Fitting a minibinder to HlyU

How can one small protein satisfy greasy side chains, charged groups and exposed backbone at once? This site on HlyU, a transcriptional activator from Maritalea, presents all three across its helices, strands and loops. A binder has to cover the nonpolar surface while finding partners for the polar groups it takes away from water. All structures and binding effects described here are computed predictions, and none has been measured.

The target sequence is MSFFKKLFGGGDKAESGPKILGETTVEGLRIVAIEMRAGQEYQLCGRIERTHENGDMDAVQFIRADKLTSADMAEKATLAKGEQIIRERGKTLFDGGENV

The 93-residue starting binder, our first working design, is QNLISDGELFERVFQFAQFVLRRLGVGSLKAEDIAVAIANASENAREFLIAFYEFAREEFGISKEKFKEQIREFLKFYPPEDLKEFLEIINSQ

Computed backbone of the complex, before any changes:
Amino acid sequence: MSFFKKLFGGGDKAESGPKILGETTVEGLRIVAIEMRAGQEYQLCGRIERTHENGDMDAVQFIRADKLTSADMAEKATLAKGEQIIRERGKTLFDGGENV
Amino acid sequence: QNLISDGELFERVFQFAQFVLRRLGVGSLKAEDIAVAIANASENAREFLIAFYEFAREEFGISKEKFKEQIREFLKFYPPEDLKEFLEIINSQ
């Protein structure tokens, strides 16, 4: 059986989306820590979102080589990285490609 | 061994998967969801790349040679070790 059919055969995997380890808001931007398992470890993976008054949303994703040994550590490291990215990119955060 | 770490390879495969999916017309958020789902079902970066290749072949009919062309295009400005690792994995399939 194909890997795709196992994941999407009975329905869209996006029915609930990927698990979120945690989130925070920094300077009006939502940082989301995404669960990405790599065996027994967690890869540093997250998203930064900006929601406009009309409901439109901008989003950028970040992933790093870092592996964390627990979901709690992955959440904390990912949210901290997201804040660092906001601080570093400032106004240009959503002007480039979708990966930062 | 002088291979890149699994974490580095995992990051690269995740980025590569989204690169390929976007070129196949998949929207960016959907591409992210697909790549995350495949990653979560994989034990390591090697398995992740293999699973993504199988997904791309089954869902989009991509040949092995066209898949390898995408690898070369994505990694053309990366260290040659990355390209060597990707191609070794796919050539064994």

The first step is E58Y, in the binder's third helix, where glutamate hydrogen-bonds to target S2. What's it likely to do to binding? Likely nothing much, and it is not kept. The tyrosine finds no lasting partner and binder A41 loses touch with target F3, which suggests that both old contacts are dispensable.

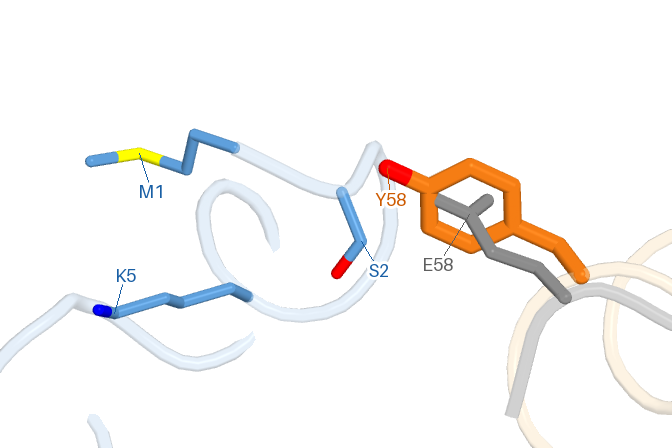
E58Y beside target M1, S2 and K5, with the old side chain gray, the new one orange and target residues blue. Dashes in these pictures mark polar contacts in a single prediction; the text follows the consensus of the predictions, so the two can differ.

Binder E11, in the first helix, grazes target Q43, I63, R64 and A65, while E59, in the third, grazes target F4. Does E11F+E59S make a weaker binder? Yes, it is predicted to, and it is dropped. The variant cannot be placed reliably on the target, and such light original contacts do not explain why.

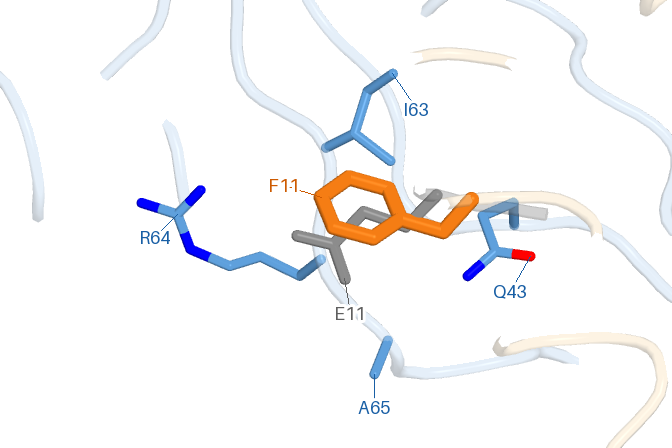
E11F with target Q43, I63, R64 and A65.

In the first helix, binder D6 forms a salt bridge with target K67, and F10 rests on target M36, A38 and Q43. Binder A39, in the second, also meets M36. Briefly, D6E+F10L+A39L and binding? The prediction is severe impairment, with no dependable binding arrangement. Leucine at 39 may crowd M36, but the three effects cannot be separated.

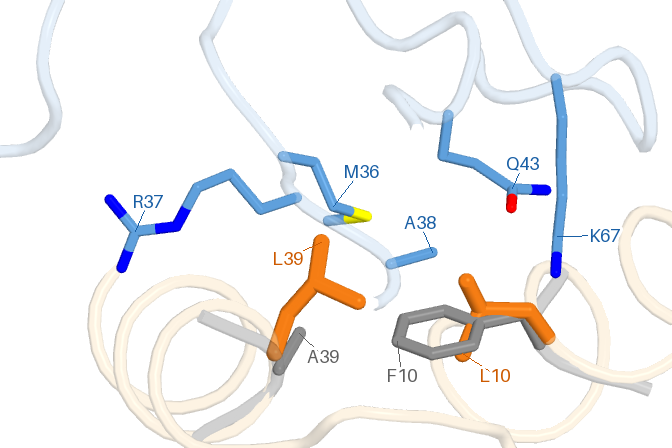
F10L and A39L laid onto the earlier design's pose, with target M36, R37, A38, Q43 and K67.

Binder E54, in the third helix, has no consistent contact with the target. What's E54L likely to do? Likely nothing, so the starting sequence remains the working design. Leucine makes no regular contact either. Elsewhere, binder Q15 and L29 settle against target I63 and M57 respectively, while binder D6 fits less closely against target K67.

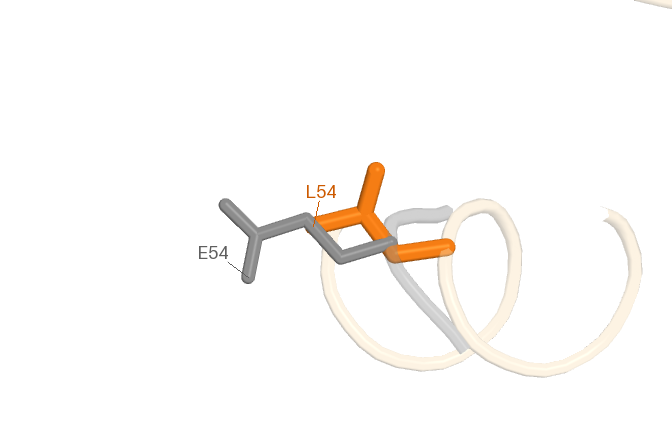
E54L, with no target residue near enough to draw.

Binder A41, in the second helix, lies against target F3. Does A41D weaken binding? No, predicted binding is about unchanged, and the mutation is left behind. Aspartate only brushes F3, and binder D6 again loosens against target K67. Position 41 appears to tolerate a charge, perhaps because water can still reach it.

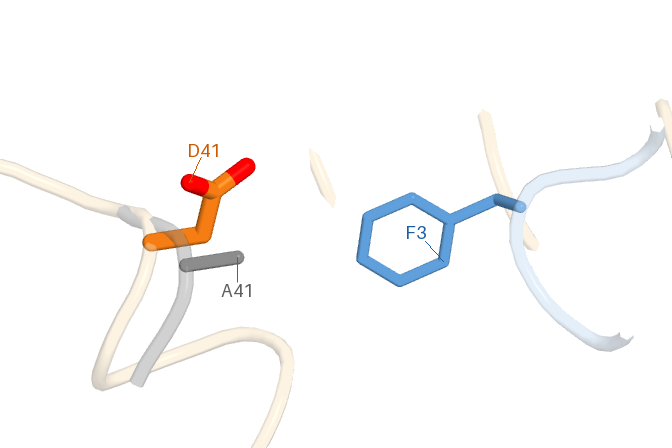
A41D next to target F3.

In the same helix, binder I34 touches target F8, and binder V36 nestles among target P18, I34 and M36. In brief, how does I34V+V36K affect binding? It greatly impairs modelled binding and leaves the docking uncertain. Burying a charged lysine in that nonpolar patch is the likeliest cause, although shortening binder residue 34 could contribute.

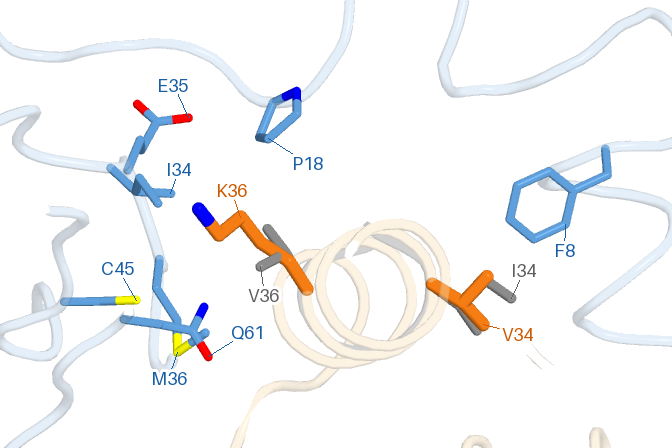
V36K and I34V laid onto the earlier design's pose, with target residues including F8, P18, I34 and M36.

Binder N40, also in the second helix, hydrogen-bonds to the backbone of target E35 and R37. What's N40G likely to do to binding? Likely diminish it, so asparagine stays. No trustworthy complex emerges. Glycine has no side-chain amide to offer the target backbone and also tends to destabilize helices, and either could explain the loss.

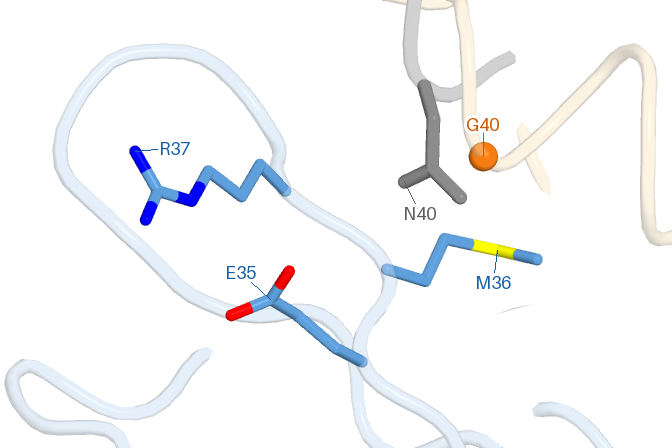
N40G with target E35, M36 and R37.

D6Y+F10S replaces the binder's salt-bridge partner for target K67 and the ring covering target M36, A38 and Q43. Does it make a weaker binder? Yes, a far weaker one by prediction, with no clear placement on the target. Plausibly, tyrosine forfeits the charge pairing while serine is too short to replace the ring's contacts.

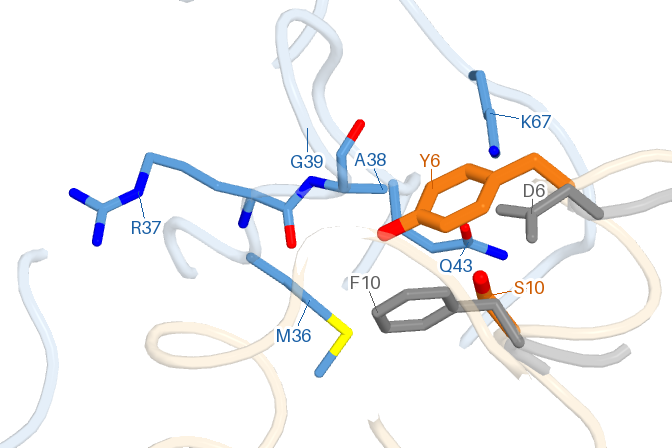
F10S and D6Y laid onto the earlier design's pose, with target residues including M36, A38, Q43 and K67.

The backbone of binder G7, in the first helix, hydrogen-bonds to target Q43. Binder N40 holds the target backbone at E35 and R37, and binder E59 skims target F4. Briefly, G7Y+N40S+E59R and binding? The combination is expected to impair it, so the working design is still the original. The new contacts are uncertain. Losing asparagine fits the N40G result, though a bulky tyrosine at 7 might also obstruct close approach.

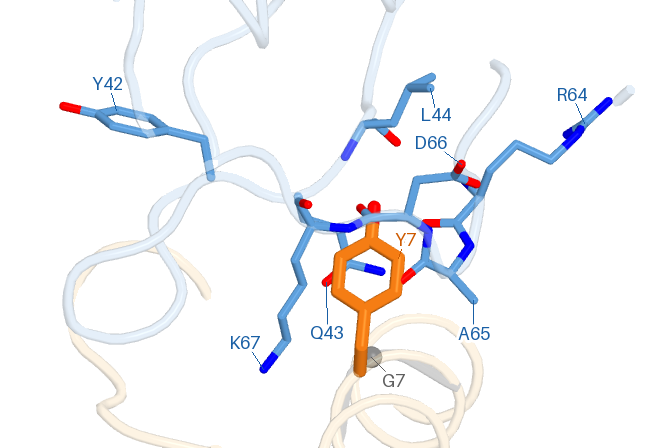
G7Y laid onto the earlier design's pose, with target residues including Q43, A65 and K67.

Binder Q18, in the first helix, hydrogen-bonds to target Q61, and binder S28, in the second, to target E98. What's Q18N+S28K likely to do? Likely enhance binding, and the pair enters the working design. K28 lies along E98 and hydrogen-bonds to the backbone of target A59, while the shorter N18 scarcely reaches Q61. Binder E32 loses its own hydrogen bond to Q61, and binder E58 sits closer against target S2. Lysine's reach probably outweighs the losses, though this step alone cannot show that.

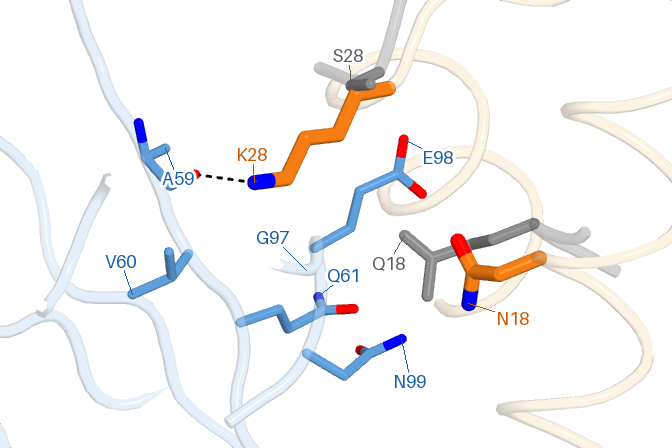
S28K and Q18N with target residues including A59, Q61 and E98.

Binder E8, in the first helix, rests on target A65, and binder L29, in the second, lightly meets target R47, M57 and A59. Does E8I+L29V weaken binding? Yes, in the model, and neither mutation is kept. I8 still covers A65, while V29 retains only a glancing contact with M57. Valine's shorter reach may matter, as may placing two beta-branched residues in helices.

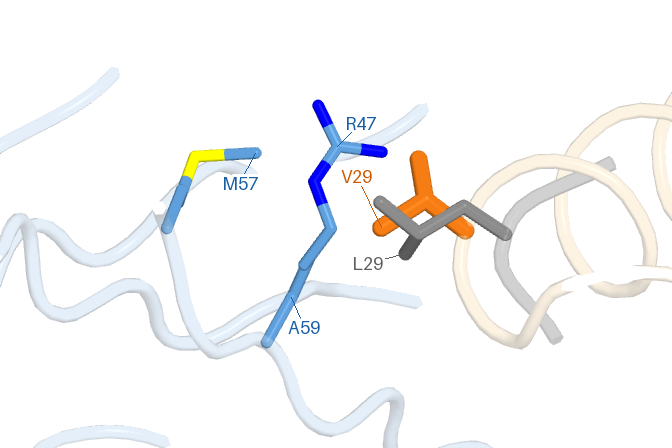
L29V with target R47, M57 and A59.

Binder D6 and R22, both in the first helix, form salt bridges with target K67 and E98 respectively. In short, what of D6W+R22K? It sharply impairs predicted binding, and the complex has no reliable geometry. Lysine preserves the charge at 22, so suspicion falls more on the large, neutral tryptophan, but neither is tested alone.

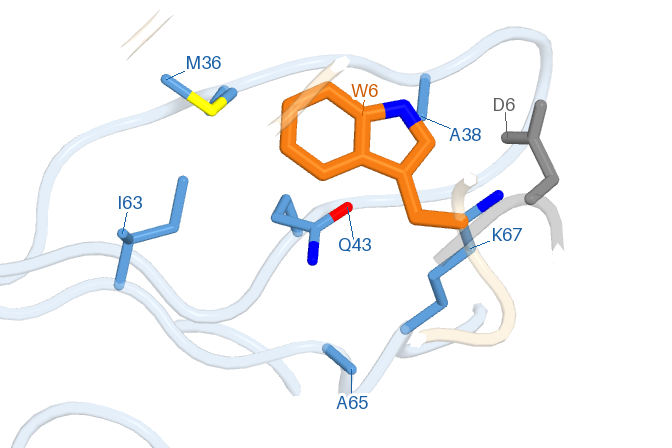
D6W with target residues including Q43, A65 and K67.

Binder F10 covers target M36, A38 and Q43, while A51 and E54, in the third helix, have no regular target partners. What's F10R+A51N+E54L likely to do to binding? Likely enhance it, and all three are carried forward. R10 stays against A38 and hydrogen-bonds to target Q43 and the backbone of target R37. N51 and L54 both meet target F4, and binder F55 gains target F8, although the backbone hydrogen bond from binder E43 to target G39 goes. Arginine may suit this loop because it combines a long nonpolar stem with a polar tip. E54L was neutral alone, but its share here is unknown.

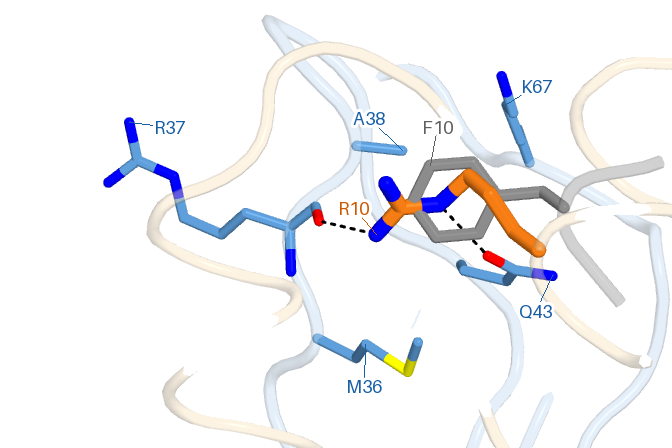
F10R with target M36, R37, A38, Q43 and K67.

Binder E11 now lies against target I63 and R64 and hydrogen-bonds to the backbone of target A65. Binder A39 touches target M36, and binder E43, in a loop, grazes target G39. Does E11I+A39E+E43T make a weaker binder? Yes, it is predicted to be much weaker, and it is discarded. I11 keeps its neighbors but loses the hydrogen bond, E39 presses on M36, and T43 has no stable partner. Among other shifts, binder R10 loses its bond to target R37 and sits near the positive target K67. Lost hydrogen bonds, repulsion and a carboxylate against methionine could all contribute.

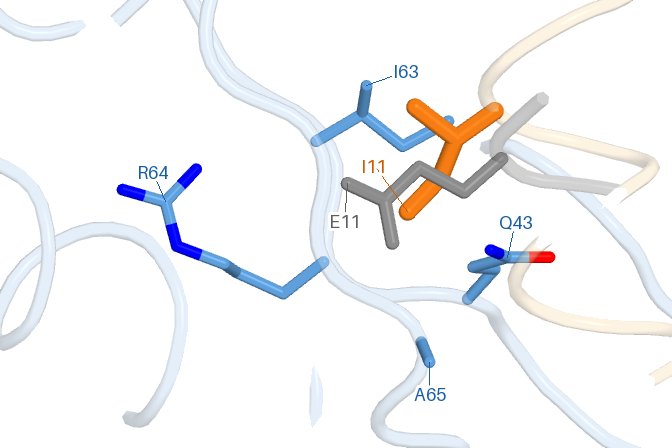
E11I with target Q43, I63, R64 and A65.

Binder A41 now rests on target L7, while P80, in the fifth helix, makes no sustained contact. Briefly, A41E+P80E and binding? The pair improves computed binding and joins the working design. E41 still touches L7, E80 has no target partner, and binder N51 lets go of target F4. These contacts do not explain the gain.

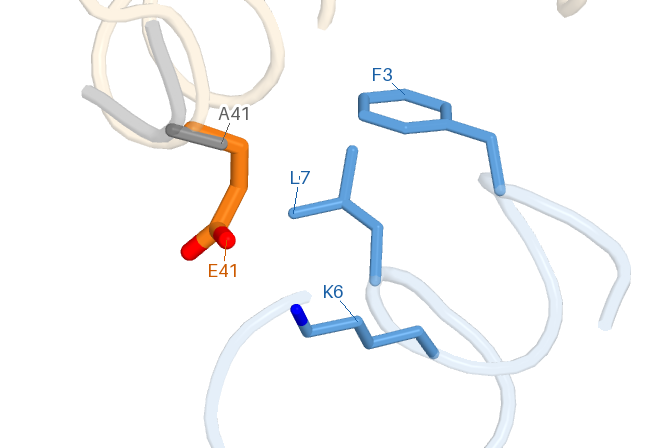
A41E with target F3, K6 and L7.

Along the first helix, binder D6 pairs with target K67, binder F14 covers target M36, Q61 and I63, and binder R22 pairs with target E98. What's D6A+F14I+R22N likely to do to binding? Likely diminish it severely, so it is set aside. No convincing complex is predicted. Removing two salt bridges and a broad aromatic surface probably leaves this helix poorly anchored, though no single mutation can be blamed.

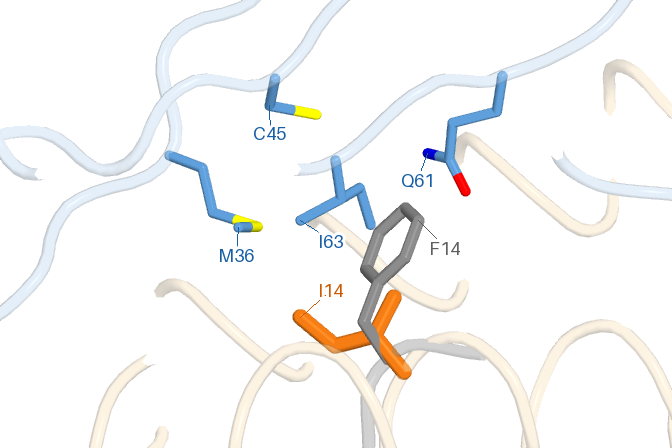
F14I with target M36, C45, Q61 and I63.

Binder N18 only just reaches target Q61. Does N18Q, a return to the starting residue, make a weaker binder? No, it is predicted to make a far stronger one, and it is adopted. Glutamine restores the hydrogen bond to Q61, presumably because its extra methylene spans the gap. Binder F14 also gains target C45, binder K28 forms a salt bridge with target E98, and binder E32 leans on target R47, while binder E11 leaves target R64. This suggests that the earlier predicted gain from Q18N+S28K came from the lysine.

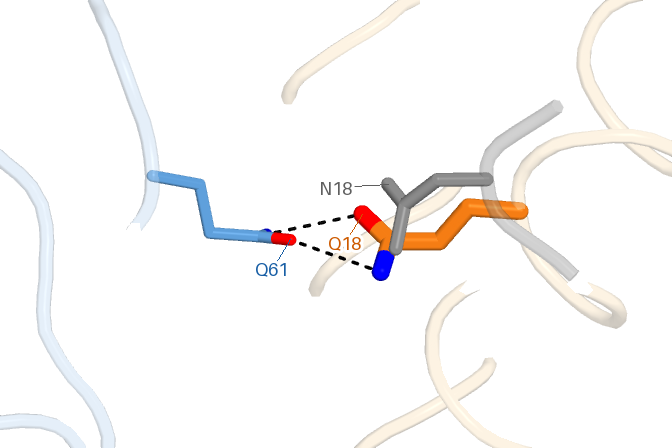
N18Q with target Q61.

That working design is the best overall, with predicted binding far better than at the start. It carries F10R+S28K+A41E+A51N+E54L+P80E, and its sequence is QNLISDGELRERVFQFAQFVLRRLGVGKLKAEDIAVAIANESENAREFLINFYLFAREEFGISKEKFKEQIREFLKFYPEEDLKEFLEIINSQ

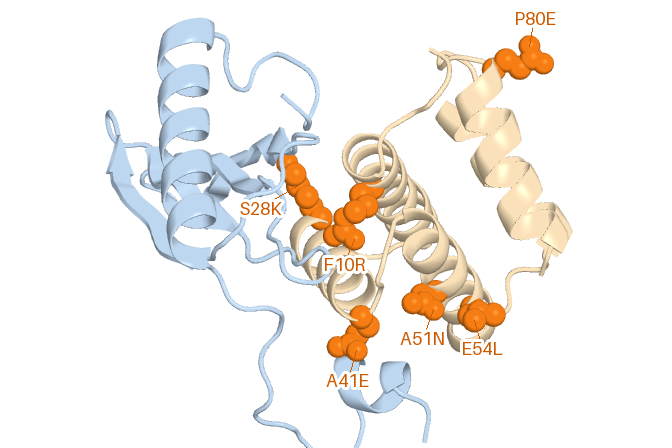
The whole final complex, with the target pale blue, the binder pale orange and the side chains that differ from the start shown as orange spheres.

What, then, does this target want? The predictions favor a nonpolar center, with binder F14 over target M36, C45 and I63, binder V36 against target P18 and I34, and a small binder A39 beside target M36. Binder I34, A37 and F55 add nonpolar cover for the target helix bearing F4, L7 and F8.

Around that center, they favor polar side chains long enough to reach their partners. Single mutations give the clearest support to binder Q18, for target Q61, and binder N40, for the backbone of target E35 and R37. Combined mutations point to an arginine at binder position 10 for target Q43 and the R37 backbone. Complementary charges complete the modelled interface: binder D6 with target K67, binder E32 with target R47, and binder R22 and K28 with target E98.

The predictions disfavor shortening binder residue 18 or 40. Less certainly, since these mutations come in groups, they also argue against replacing binder D6, shrinking residue 10 or 14, adding bulk at 7 or 39, or putting a charge against the nonpolar patch at 36 or 39.